The target is a MADF domain-containing protein from Araneus ventricosus, possibly a single domain of it, with the sequence: MACKFDVTVLCELVEARPCLWDKRSASYKNEVVRERSWEEIFTFLDDEYDAKTSSEKKETGEKIMNKWTNIRDAFIRSLKSKSGQAAKKKLHLS

The starting design was a 64-residue minibinder: PPKELSEEEISELIREAFKEFLRLLKKNEGLDPPEVAAAFKPRLREEFPELFEAIEKAEEEEKQ

Computed backbone of the complex, before any changes:
């Protein structure tokens, strides 16, 4: 059910929190700042988050963070200069 | 026209490219991230050519 949260809103929330994506940010590796930032996002995207059990909070958080990871991974993949053809040719030696 | 970018210049370009990727994702509500990534790839080559070249060079070095 957490998959029904608005991806556009998720992106805006993360963009506002550089510690989650900007490696140049001083807070990028600060676990306390990152955890607080994620908790704010979870609470914003899921009105019932604060009332959930610890297990339900973990599930909600994992779904939201997994969605973000997919977005970030897609961006990282888009940064690769070559299509799969160059890598396919190198692996052609099978 | 620098051939090699400093670490700071590369980081700055990555930040700008990520902001553009997020803008594209917002404009295309309902698209999955892989679909947005496919649309972004040509933009990376056109709008961020120095970053594209730096990534290509780094990928070749990692294969070594």
């Amino acid at each position: 059910m957490a998959c029904k949260f608005d991806v556009t809103v998720l992106c805006e929330l993360v963009e506002a929190r550089p510690c989650l994506w900007d490696k140049r940010s001083a807070s990028y590796k600060n676990e306390v700042v990152r955890e607080r930032s994620w908790e704010e996002i979870f609470t914003f995207l899921d009105d019932e988050y604060d009332a959930k059990t610890s297990s339900e909070k973990k599930e909600t958080g994992e779904k939201i963070m997994n969605k973000w990871t997919n977005i970030r991974d897609a961006f990282i993949r888009s940064l690769k200069s070559k299509s799969g053809q160059a890598a396919k040719k190198k692996l052609h030696l099978s | 026209p620098p051939k090699e970018l400093s670490e700071e210049e590369i980081s700055e370009l990555i930040r700008e490219a990520f902001k553009e990727f997020l803008r594209l994702l917002k404009k295309n509500e309902g698209l999955d991230p892989p679909e947005v990534a496919a649309a972004f790839k040509p933009r990376l080559r056109e709008e961020f050519p120095e970053l594209f070249e730096a990534i290509e060079k780094a990928e070749e070095e990692e294969k070594q």

The site was largely helical, with a hydrophobic middle formed by target Trp21, Trp68, Ile71, Ala74, Phe75 and Leu79. Around it lay more polar target residues, including Thr8, Glu12, Glu15, Asp22 and Ser81. The binder laid its first helix across this surface, its second along the target helix bearing Phe75, and its third near target Leu79 and Ser81. All structures and outcomes here were computed, and no affinity was measured.

The first trial made the substitution L25V in the binder's first helix, where the leucine rested on target Ile71. The variant was predicted to bind more tightly and became the baseline, the design on which further substitutions were made. Val25 lay against target Cys11 instead, so the shorter, branched side chain may have fitted better between the two target helices.

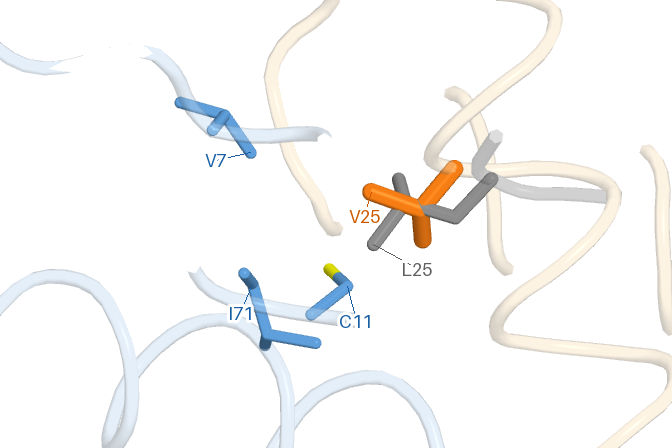
L25V beside target Val7, Cys11 and Ile71, with the old side chain in gray, the new one in orange and target residues in blue. These views use one predicted model apiece and draw its polar contacts as dashes; a bond that most other predictions lack is treated as absent in the text.

Trial 2 tested K41P+L44I in the second helix. Binder Lys41 only grazed the target around Arg77 to Lys82, while Leu44 sat on target Leu79. By the model, the pair was far less likely to bind, and it was dropped. No reliable bound arrangement emerged. Proline lacks a backbone amide hydrogen and may have distorted the helix, although its effect was not separated from the isoleucine's.

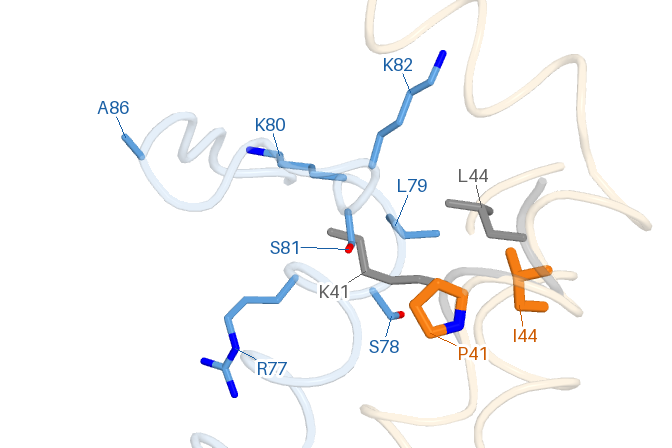
K41P+L44I with the target stretch from Arg77 to Lys82.

Trial 3 combined A17I+F21A in the first helix. Binder Ala17 touched target Phe75, and Phe21 covered target Ile71, Ala74 and Phe75. This was predicted to be severely damaging, so the baseline stood. The binder could no longer be placed with confidence. Removing a broad aromatic surface, crowding a spot suited to alanine, or both could have been responsible.

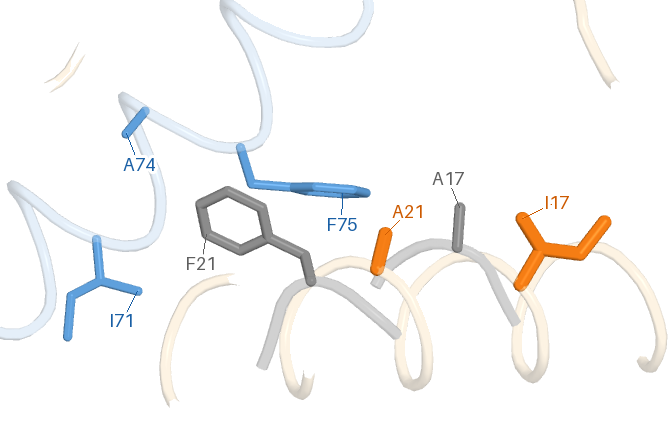
A17I+F21A laid onto the earlier design's pose, with target Ile71, Ala74 and Phe75.

In trial 4, K19L replaced a first-helix lysine that leaned on target Glu15. Predicted binding was tighter, and the substitution was kept. Leu19 still met target Glu15 and also reached target Trp21, while binder Leu22 lost its own contact with that glutamate. Leucine against an indole ring plausibly widened the hydrophobic middle of the interface.

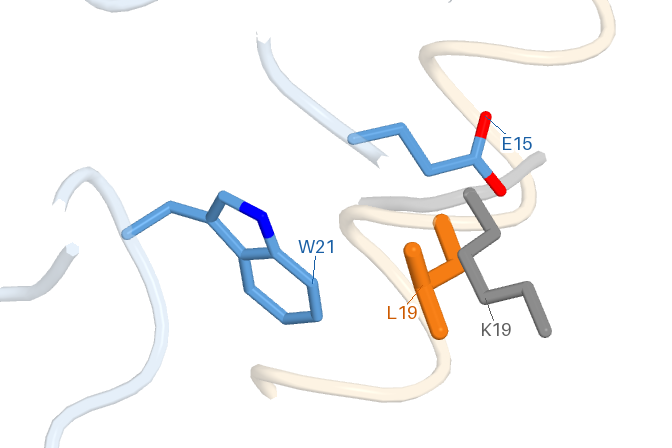
K19L next to target Glu15 and Trp21.

Trial 5 was I10V+F18Y, also in the first helix. Binder Ile10 merely brushed target Leu91, whereas Phe18 nestled among target Trp21, Trp68 and Phe75. The variant was predicted to bind much more weakly and was discarded. Val10 had no lasting contact, and Tyr18 kept target Trp21 and Phe75 but lost Trp68. A hydroxyl is costly to bury without a partner, which makes the tyrosine the likelier culprit, though it was not tried alone.

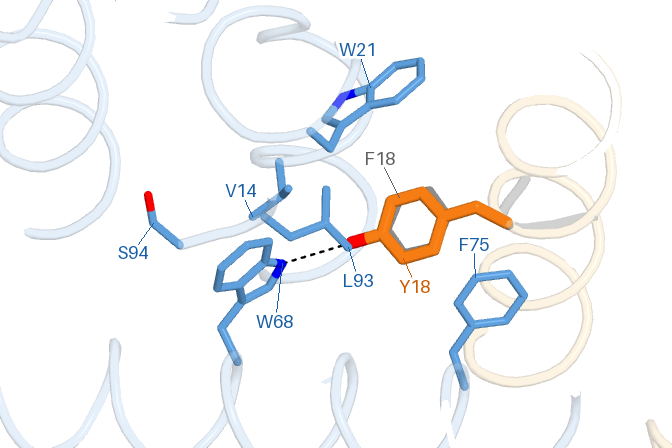
F18Y among target Val14, Trp21, Trp68 and Phe75.

Trial 6 made K26N near the end of the first helix. The lysine ran along target Thr8, Cys11 and Glu12 and formed a salt bridge with target Glu15. The model rated this design far less likely to bind, and the lysine stayed. Asn26 reached only target Thr8, to which it hydrogen-bonded. A short, neutral amide apparently could replace neither the long chain's packing nor its charge beside this acidic patch.

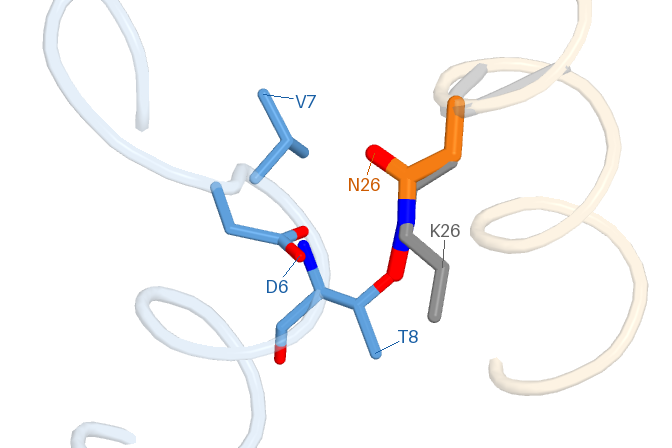
K26N near target Asp6, Val7 and Thr8, with the old binder laid onto the new pose.

Trial 7 brought S11E+P34D. In the baseline, Ser11 of the first helix had no stable partner, and Pro34, early in the second, skimmed target Ala74. The pair was predicted to be advantageous, and both were carried forward. Glu11 came only fleetingly near target Lys23, but Asp34 formed a salt bridge with target Arg77. That charge pair is the more obvious explanation, though the gain belongs to the two substitutions jointly.

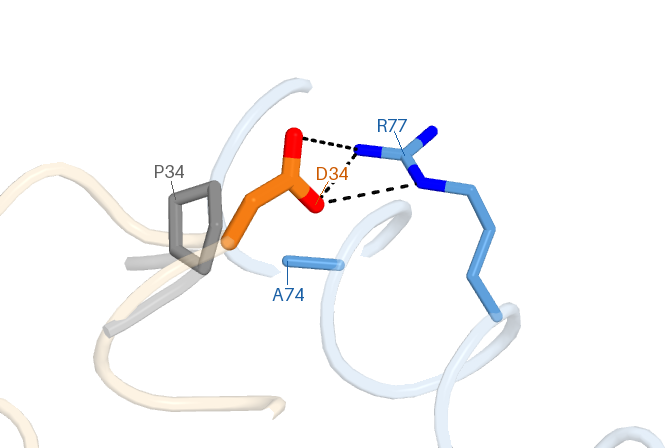
P34D with target Ala74 and Arg77.

Trial 8, E47N+F52M, altered residues in the second and third helices, neither of which consistently touched the target at this stage. The design was predicted to bind more tightly and became the baseline. Asn47 remained out of contact and Met52 just grazed target Leu79. Elsewhere, binder Lys41 and Leu44 settled against target Ser78, with the lysine hydrogen-bonding to its backbone. The benefit may have been indirect, through a small repacking of the binder's helices.

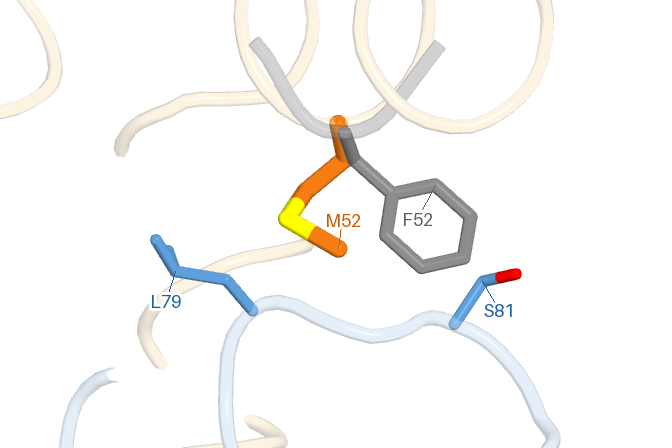
F52M near target Leu79 and Ser81.

Trial 9 placed P33W at the start of the second helix, where the proline lay on target Asn70 and Ile71. Predicted binding was much weaker, and the proline was retained. Trp33 touched target Val7 and Ile71, and binder Lys41 lost its hydrogen bond to the backbone of target Ser78. The bulky indole may have wedged this end of the helix out of position.

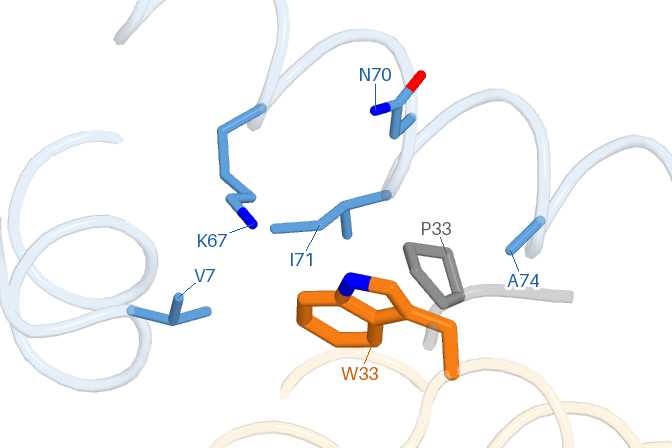
P33W surrounded by target Val7, Lys67, Asn70, Ile71 and Ala74.

In trial 10, K63A trimmed a lysine near the binder's C-terminus that had no regular contact with the target. It was predicted to be tolerated, without a gain, and the baseline was unchanged. Ala63 was likewise unengaged, as expected of a position outside the interface.

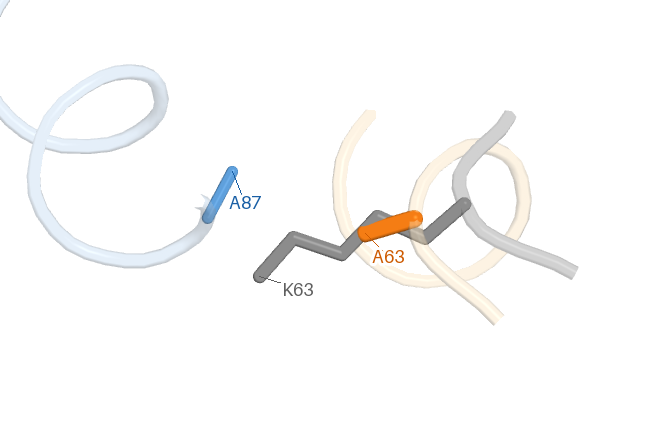
K63A near target Ala87, with the old binder laid onto the new pose.

Trial 11 paired K27E+E56A. Lys27 in the first helix stood clear of the target, and Glu56 in the third rested on target Ser81. By the model, the variant was about as likely to bind as before, and it was not adopted. Neither new residue held a contact, and binder Lys63 drew near the similarly charged target Lys82 at no evident net cost.

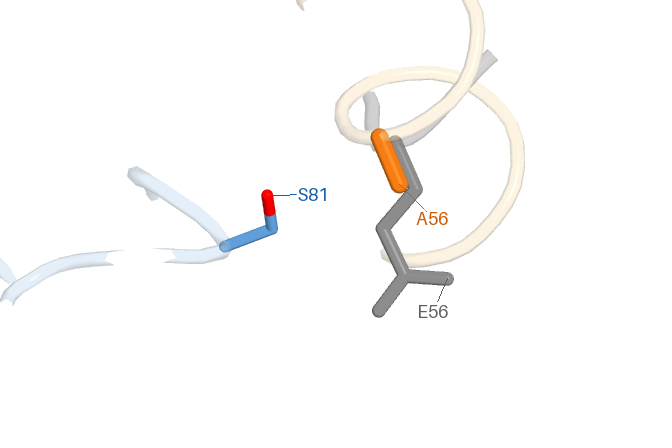
E56A, from K27E+E56A, beside target Ser81.

Trial 12 made E56A alone, again removing the glutamate that touched target Ser81. Predicted binding hardly moved, and the baseline stayed. Ala56 made no persistent contact, which suggests that the glutamate's contact was dispensable and that the previous pair had not hidden two large opposing effects.

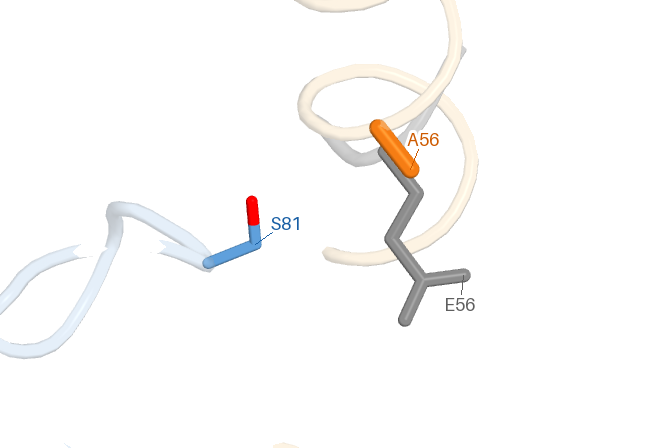
E56A on its own, beside target Ser81.

Trial 13 tried K57R at a third-helix position away from the target. The substitution was predicted to be neutral and was not kept. Arginine preserved the positive charge and found no partner either, so there was probably little for the interface to register.

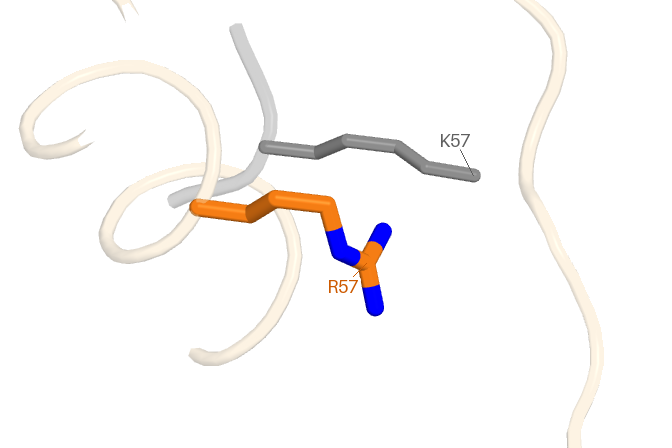
K57R, with no target residue close enough to be drawn.

Trial 14, L31M+A38E, changed a residue in the loop after the first helix and one in the second helix, neither with a steady partner. It was predicted to be tolerated, and the baseline held. Both new side chains stayed off the target. Binder Met52 closed onto target Leu79, while hydrogen bonds were lost from binder Glu29 to target Thr8 and from binder Lys41 to the backbone of target Ser78 and Lys80. Either those bonds mattered little or the added packing offset them.

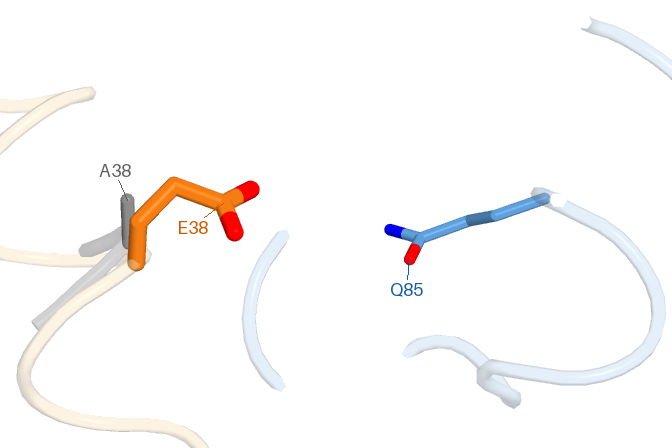
A38E with target Gln85.

Trial 15 returned with P33A to the proline on target Asn70 and Ile71. The variant was predicted to bind about as tightly as the baseline, which remained in place. Ala33 kept only the contact with target Ile71. Since alanine and tryptophan both gave up target Asn70, the tryptophan's penalty probably came from its bulk rather than from losing that contact or the proline ring.

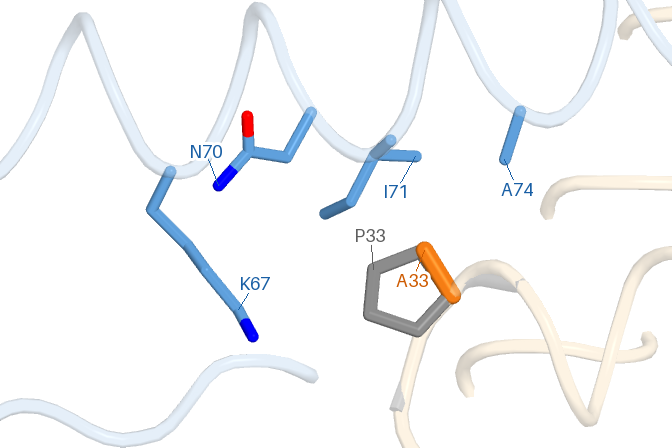
P33A with target Lys67, Asn70, Ile71 and Ala74.

Trial 16 introduced R15E+I55E. Arg15 in the first helix lay against target Trp21 and made a salt bridge with target Asp22, and Ile55 in the third sat on target Leu79. The pair was predicted to be highly damaging and was rejected. Binder Glu15 now faced the like charge of target Asp22, although it gained a salt bridge with target Arg24 and a hydrogen bond to the backbone of target Lys23. Glu55 scarcely reached target Leu79, and binder Lys41 came away from target Ser78. Charge repulsion and lost hydrophobic packing could each have contributed.

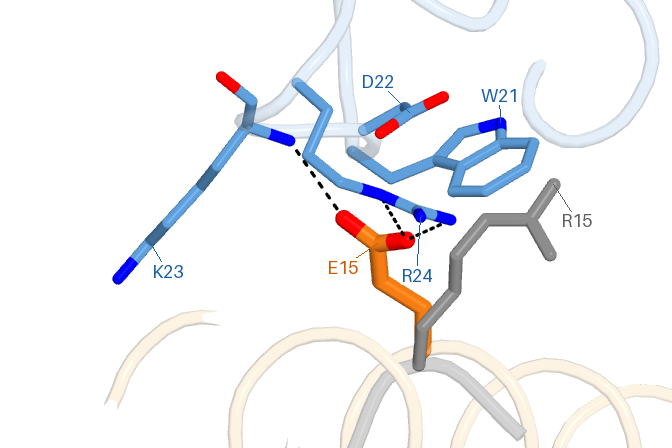
R15E facing target Trp21, Asp22, Lys23 and Arg24.

Trial 17 was K26E+L44S. Binder Lys26 spanned target Thr8, Cys11 and Glu12 and paired with target Glu15, while Leu44 covered target Ser78 and Leu79. The variant was predicted to bind more weakly and was set aside. Glu26 kept some packing and hydrogen-bonded to the backbone of target Glu12, but put its charge near both target glutamates. Ser44 barely reached the leucine's former partners, so either substitution could explain the loss. Binder Arg23 took up a salt bridge with target Glu15 and binder Leu22 gained packing, which may be why the penalty was milder than for K26N.

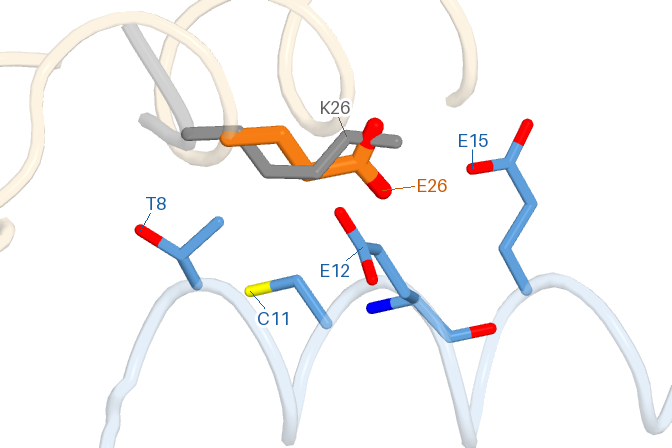
K26E alongside target Thr8, Cys11, Glu12 and Glu15.

The best design overall was the baseline reached in trial 8, carrying S11E+K19L+L25V+P34D+E47N+F52M. It was predicted to bind far more tightly than the start, with a confidently modelled interface. Its sequence was: PPKELSEEEIEELIREAFLEFLRLVKKNEGLDPDEVAAAFKPRLRENFPELMEAIEKAEEEEKQ

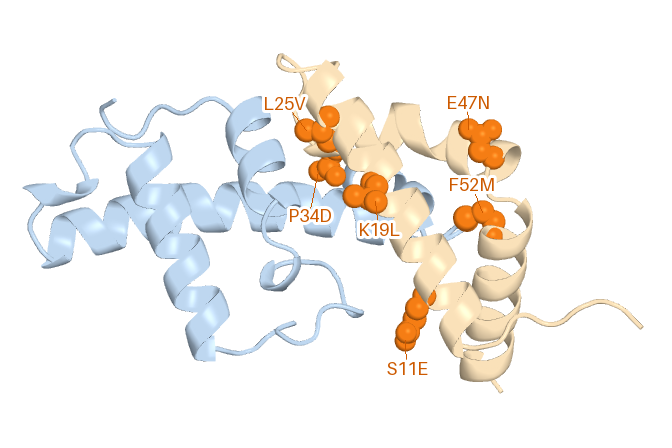
The whole final complex, with the target in pale blue, the binder in pale orange and the side chains that differ from the start as orange spheres.

On this target, the predictions favored a hydrophobic first-helix face. Binder Phe18 sat among target Trp21, Trp68 and Phe75, and binder Phe21, with a small Ala17 beside it, covered target Ile71, Ala74 and Phe75. Leucine at binder position 19 and valine at 25 extended that face. Binder Leu44 and Ile55 supplied nonpolar cover for target Leu79, although they, like positions 17, 18 and 21, were only changed in paired substitutions.

At the rim, the predictions favored complementary charges: a long, positive Lys26 by target Glu15 and, on the evidence of paired substitutions, Arg15 by target Asp22 and Asp34 by target Arg77. Binder position 33 suited a compact proline or alanine, while positions 27, 31, 38, 56, 57 and 63 accepted the substitutions tried. The changes to avoid, by the model, were bulk at 33 and a short, neutral side chain at 26, and probably also acids at 15, 26 or 55, a hydroxyl on the ring at 18, loss of the ring at 21, and proline at 41.